Side-chain requirements for a nanobody against an SseB N-terminal domain protein

The target, an SseB protein N-terminal domain-containing protein from Cellulomonadaceae, presents a chemically mixed site. Its strands carry aromatic and methionine side chains, while the adjoining loops and helices offer prolines, glycines and acidic groups. A binder has to cover the nonpolar surface without burying polar groups unpaired. All structures and binding outcomes described here are computed predictions, and none comes from an assay.

Target sequence: MSFDVFAQRFVGGEPAEAENGVLSELLAPHLMRVESESDFAELHFDDGTADFYGVAEPGTGFMVNHVSGQLAWELFVRMASAGDMALMAPGVPTMIFSEEVRQHLPEGLAEDAVVLSSGADILRTFANA

Starting nanobody: EVQLLESGGGEVQPGGSLRLSCAASGFTVSDSFMSWYRQAPGKQREWVSHISIGGKTFYAESVKGRFTISRDNAKNTLYLQMSSLRAEDTAVYYCARLPGVSGDNRPVWGQGTLVTVKP

Co-folded model of the target and the binder:
Amino acid sequence: MSFDVFAQRFVGGEPAEAENGVLSELLAPHLMRVESESDFAELHFDDGTADFYGVAEPGTGFMVNHVSGQLAWELFVRMASAGDMALMAPGVPTMIFSEEVRQHLPEGLAEDAVVLSSGADILRTFANA
Amino acid sequence: EVQLLESGGGEVQPGGSLRLSCAASGFTVSDSFMSWYRQAPGKQREWVSHISIGGKTFYAESVKGRFTISRDNAKNTLYLQMSSLRAEDTAVYYCARLPGVSGDNRPVWGQGTLVTVKP
């Protein structure tokens, strides 16, 4: 099953940038193919692959899809946690990784946001959608 | 009531251009994450392009360099400018709202607009 997942940091209810260096370091071991002109990378994991958009400046926001396996979601949890980012996808509640992030979300996202801690939590959220 | 109304589809020759429009009501486009999707006959719906609340744009590999997503906040309208169209671009195109800063958090889909690229 493929999900289109969008990541964004917010401060004071407005889009904000997370630090690129930390996020890029988390991505680096997984980069299999990078298409710089498209701001795209194909990621590799022992159990699957993922398509990643926003590779040049992931702290300004990124999007992932065509995710297979489970290990990619653990990476995306680590990235979202490091950047204090929310993950959003059609048909699921907004996913955040600490309760303190909720106060920074726009009101419409904050109300229904759920706090998760693992890639398994993300997969369960998708299954319940 | 939140609604999305797509328009601008039609028949076009290979290499041609079309601009799709998605008029939104019941919410503000600039306060939402907005996407274009498409579904060809017999295929699953696929993501085409996305514009975030902050204005950052993303494109599927298959359309990068040929399609441009944009919005006009004064008209509360999302656009998809398509150029260099190919037969494989033939599909029903849908705009979609992801959860945003106002209103219902459920995804909203339009009814779709058909784009046919002649062989």
């Amino acid at each position: 099953m493929s999900f289109d997942v969008f990541a964004q940091r917010f401060v004071g209810g407005e889009p904000a940038e997370a630090e690129n260096g930390v996020l890029s370091e988390l991505l680096a071991p997984h980069l299999m193919r990078v298409e710089s002109e498209s701001d795209f990378a194909e990621l590799h994991f022992d159990d699957g692959t993922a398509d990643f958009y926003g590779v040049a400046e992931p702290g300004t926001g990124f999007m992932v899809n065509h995710v297979s396996g489970q290990l990619a979601w653990e990476l995306f949890v680590r990235m979202a946690s490091a950047g204090d980012m929310a993950l959003m996808a059609p048909g699921v509640p907004t996913m955040i990784f600490s309760e303190e992030v909720r106060q920074h979300l726009p009101e419409g996202l904050a109300e229904d946001a759920v706090v998760l801690s693992s890639g398994a939590d993300i997969l369960r959220t998708f299954a319940n959608a | 009531e939140v609604q999305l109304l797509e328009s601008g589809g039609g028949e076009v020759q290979p290499g041609g251009s079309l601009r799709l429009s998605c008029a939104a009501s019941g919410f503000t486009v600039s306060d939402s994450f907005m996407s274009w999707y498409r579904q060809a006959p017999g295929k699953q719906r696929e993501w085409v392009s996305h514009i975030s609340i902050g204005g950052k744009t993303f494109y599927a590999e298959s359309v990068k360099g040929r399609f441009t997503i944009s919005r006009d906040n004064a008209k509360n309208t999302l656009y998809l400018q398509m150029s260099s169209l190919r037969a494989e671009d033939t599909a029903v195109y849908y705009c979609a709202r992801l959860p945003g800063v106002s209103g219902d958090n459920r995804p909203v889909w339009g009814q779709g607009t058909l784009v046919t690229v002649k062989p």

Residues are numbered sequentially along each chain, not by an antibody scheme. Each variant is made from and compared with the incumbent, the best design so far.

K56S, in CDR2, underperforms the starting design in silico by a large margin. The lysine hydrogen-bonds to the backbone of target E57 and G61 and to target T60, against which it also rests. With serine, no reliable pose emerges, probably because the short side chain cannot reach these partners.

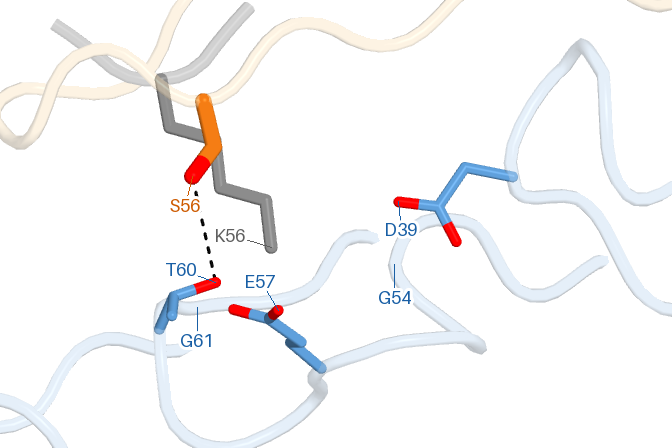
K56S, with the old side chain in gray, the new one in orange and target residues, including E57, T60 and G61, in blue. In every panel, a dashed line is a polar contact in that particular model; the text goes by what most predictions agree on, which may be fewer bonds.

G100P, in CDR3, performs about level with the incumbent and is not kept. Either residue only grazes target G108 and L109, so the proline ring adds no real packing. Elsewhere, binder N105 loses its hydrogen bond to target D112.

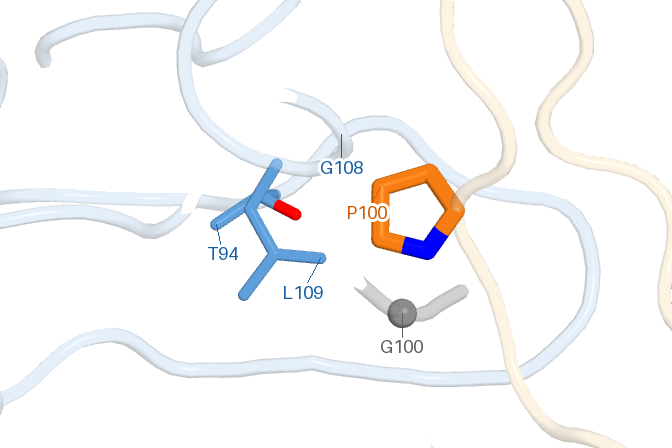
G100P near target T94, G108 and L109, with the old binder laid onto the new pose.

A variant combining Y59L in CDR2 with P99G in CDR3 outperforms in silico and becomes the incumbent. Binder position 59 stays in marginal contact with target Y53, while position 99 gives up its faint contact with target A89 and L109. These contacts do not explain the gain. Glycine may let the loop relax, but neither substitution can be credited alone.

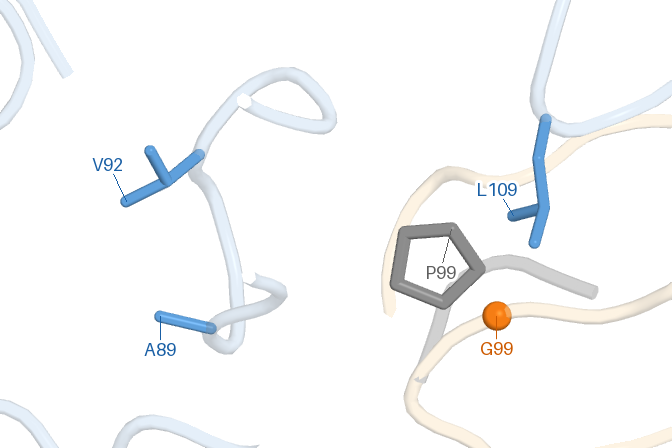
P99G with target A89, V92 and L109.

With F58Q in CDR2, the design underperforms severely in silico. The phenylalanine lies against target Y53, G61, F62 and M63, whereas glutamine retains only Y53. A backbone hydrogen bond between binder V101 and target G108 also disappears. A flexible polar amide seems a poor replacement for a flat ring on this largely nonpolar patch.

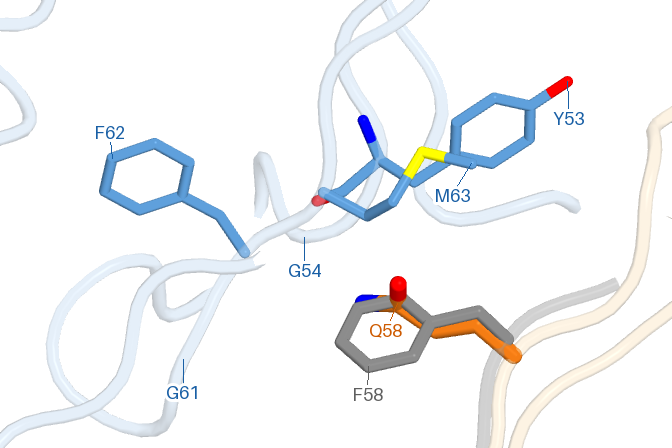
F58Q with target Y53, G61, F62 and M63.

Pairing the CDR2 reversion L59Y with G103K in CDR3 gives a variant that greatly underperforms in silico. Tyrosine, like leucine, only brushes target Y53. Where the glycine grazes target G108, the lysine packs against target E111 and forms a salt bridge with it, and binder K56 gains contact with target G61. However, binder F33 loses its packing on target Q8 and F10, and binder W47 its packing on target D4. These losses may outweigh the salt bridge, although the two substitutions cannot be separated.

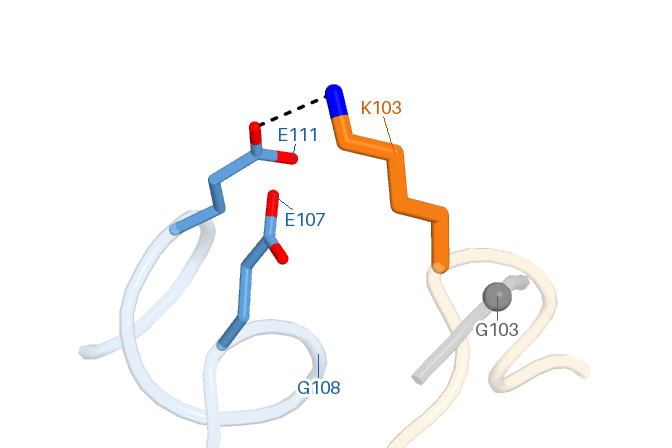
G103K with target E107, G108 and E111.

The CDR3 substitution S102I outperforms the incumbent in silico and is carried forward with Y59L and P99G. Serine and isoleucine both make only slight contact with target G108, so the contacts leave the improvement unexplained.

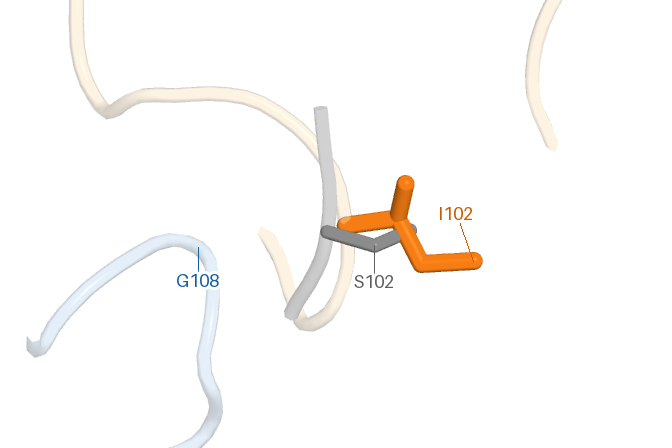
S102I with target G108.

L98V, also in CDR3, underperforms in silico. Leucine spans target F6 and P90, but the shorter valine reaches only P90, and binder V101 loses its packing against target P106. Hydrophobic character alone appears insufficient here without the length to reach target F6.

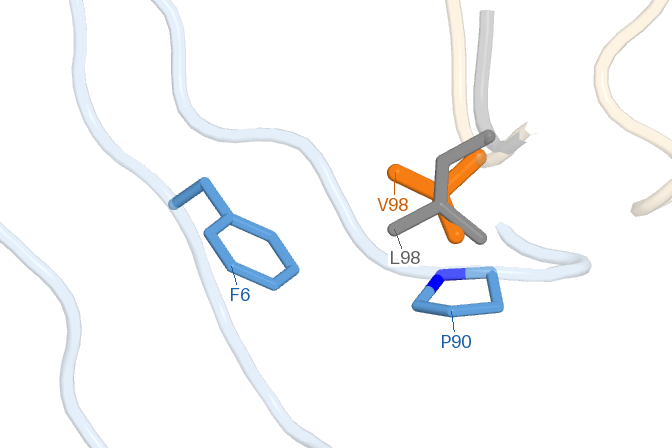
L98V with target F6 and P90.

F58V underperforms in silico by a wide margin. The CDR2 ring that covers target Y53, G61, F62 and M63 is gone, and the complex has no dependable pose. Taken with the glutamine variant, this suggests that the position needs the breadth of an aromatic ring, since a small nonpolar side chain does not replace it either.

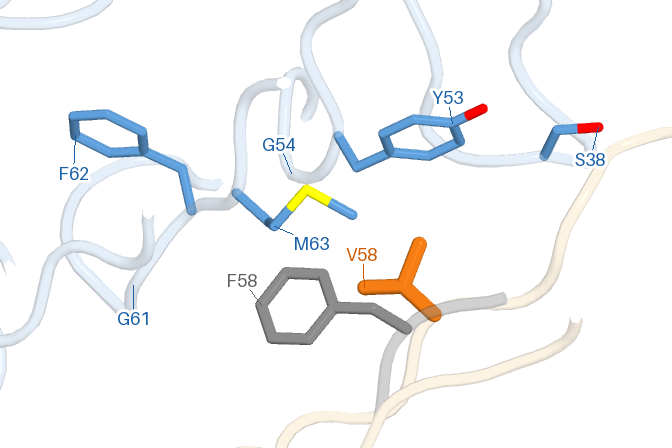
F58V with target Y53, G61, F62 and M63.

The variant carrying D104Q in CDR3 underperforms in silico. It trades a glancing contact with target G108 for an equally faint one with target D112. Removing a negative charge near an acidic stretch of the target might be expected to help, and the contacts do not show why it does not.

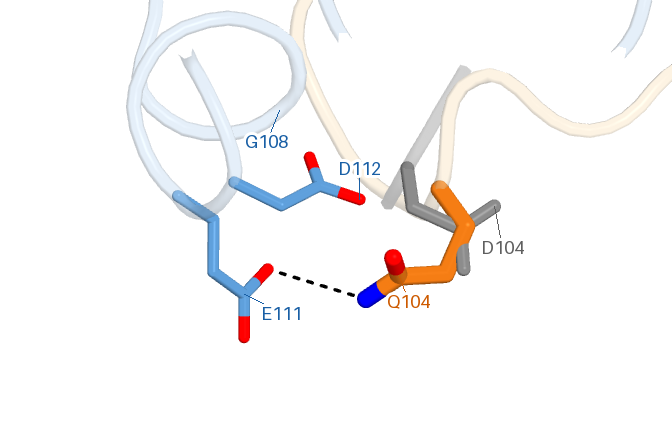
D104Q with target G108, E111 and D112.

L98F roughly matches the incumbent in silico, so leucine stays. The ring keeps the contacts with target F6 and P90 and adds target M88 and A89, while binder E61 gains packing against target Y53. Once this CDR3 side chain spans target F6 and P90, extra bulk seems to bring no net benefit.

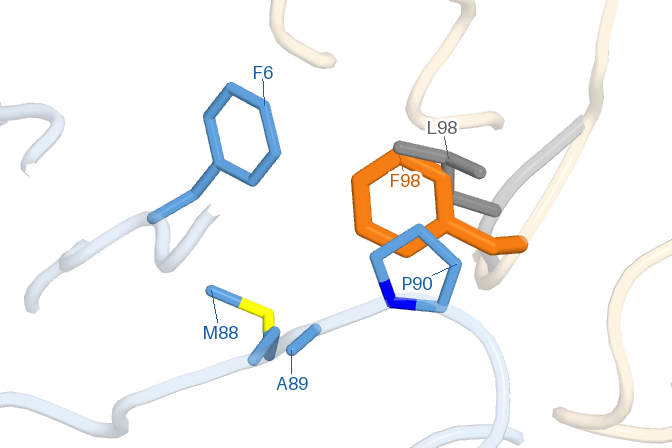
L98F with target F6, M88, A89 and P90.

Together, F58V in CDR2 and N105T in CDR3 underperform heavily in silico. In the incumbent, binder F58 covers the patch around target Y53, and binder N105 hydrogen-bonds to target T94 and rests on target L109. The variant yields no trustworthy pose. Because F58V does the same alone, the result says little about threonine.

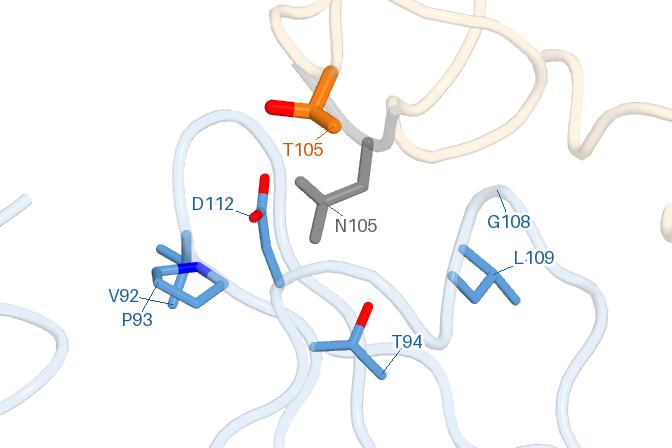
N105T near target T94, L109 and D112, with the variant laid onto the earlier design's pose.

V101E, in CDR3, underperforms the incumbent in silico. Valine sits against target P106 and makes a backbone-to-backbone hydrogen bond with target G108, whereas glutamate merely skims G108. Binder I102 gains packing on target E107, but binder N105 loses its hydrogen bond to target T94. A carboxylate probably suits neither the nonpolar proline ring nor the acidic helix beside it.

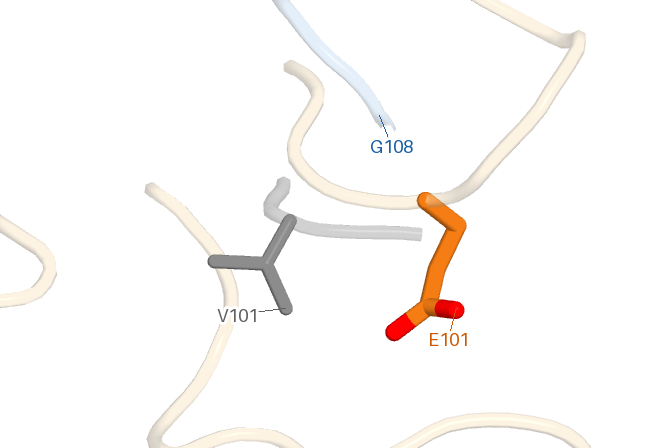
V101E near target G108, with the old binder laid onto the new pose.

Introducing S52Y into CDR2 makes the design underperform sharply in silico. Serine scarcely meets target Q8, while tyrosine packs against target F6 and Q8 and hydrogen-bonds to the backbone of target A7 and F62. Binder F58 also gains contact with target G54. These additions do not account for the outcome, though fitting so large a ring may strain the interface.

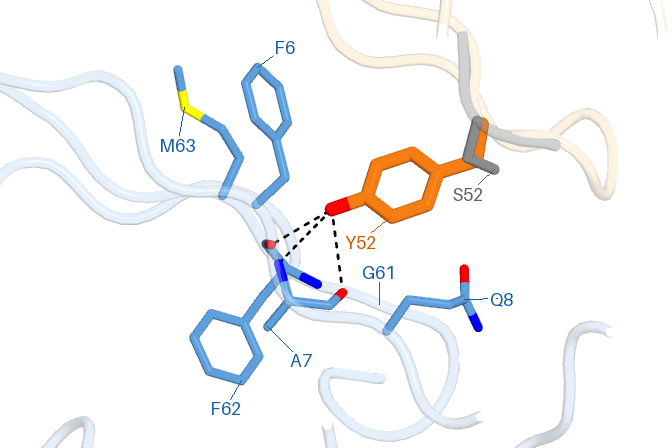
S52Y with target F6, A7, Q8 and F62.

G103L underperforms in silico. This CDR3 glycine lightly touches target G108 and E111, and leucine instead packs against target E107. Binder I102 gains a backbone hydrogen bond with target G108, while binder N105 loses its bond to target T94. The loop may depend on the conformational freedom of glycine, which would also fit the variant containing G103K.

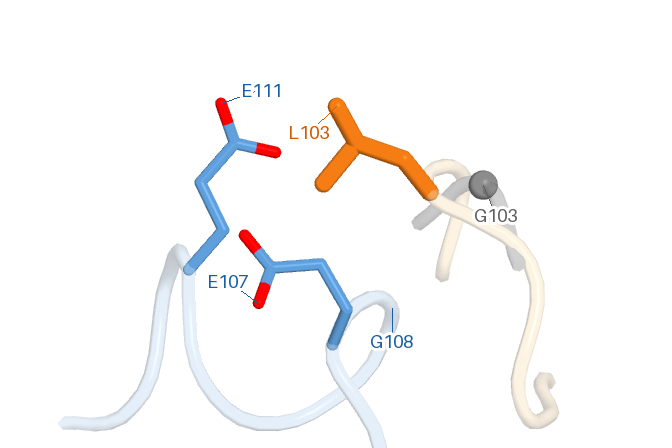
G103L with target E107, G108 and E111.

G99F, in CDR3, outperforms in silico and gives a new incumbent. Glycine has no persistent contact with the target, whereas phenylalanine lies against target F6, M88, A89 and P90. Covering this hydrophobic patch apparently more than offsets the loss of packing between binder W47 and target D4. The flexibility of glycine is evidently not required at this position.

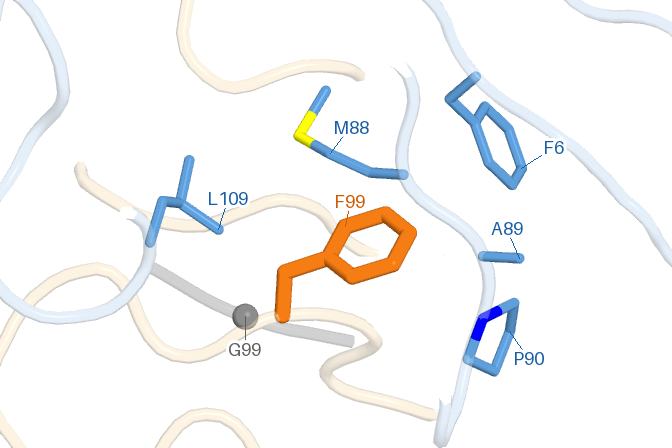
G99F with target F6, M88, A89 and P90.

The best design overall carries Y59L, P99F (by way of glycine) and S102I. It far outperforms the starting nanobody in silico, and its interface is predicted with confidence.

Final nanobody: EVQLLESGGGEVQPGGSLRLSCAASGFTVSDSFMSWYRQAPGKQREWVSHISIGGKTFLAESVKGRFTISRDNAKNTLYLQMSSLRAEDTAVYYCARLFGVIGDNRPVWGQGTLVTVKP

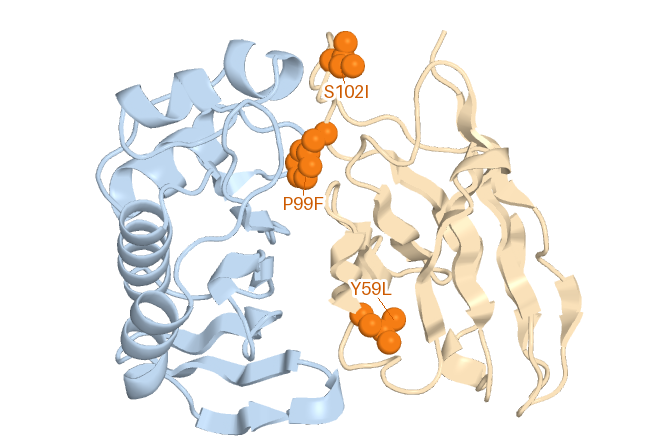
The whole final complex, with the target in pale blue, the binder in pale orange and the side chains that differ from the start as orange spheres.

The predictions favor a binder that covers two nonpolar patches and pairs with the polar groups around them. On the first, around target Y53 and M63, they favor an aromatic ring at binder position 58, accompanied by framework W47, and a long hydrogen-bond donor such as binder K56 to reach target E57, T60 and G61. On the second, formed by target F6, M88, A89 and P90, they favor phenylalanine at binder position 99 and either leucine or phenylalanine at 98. A nonpolar binder V101 extends the interface to target P106 and bonds through its backbone to target E107 and G108. Binder L59 and I102 belong to the favored sequence without a clear structural explanation. Binder F33, Y37, H50, I53, E61, K64 and P107 also make modelled contacts, but their preferences are untested.

The predictions disfavor shortening binder residues 56 or 98, removing the ring at 58, placing an acid at 101, replacing D104 with glutamine, and adding bulk at 52 or 103. Extra contacts alone are a poor guide to predicted binding: phenylalanine touches the same target residues from binder position 98 or 99, yet improves the design only at 99, where it replaces a residue with no steady contact of its own.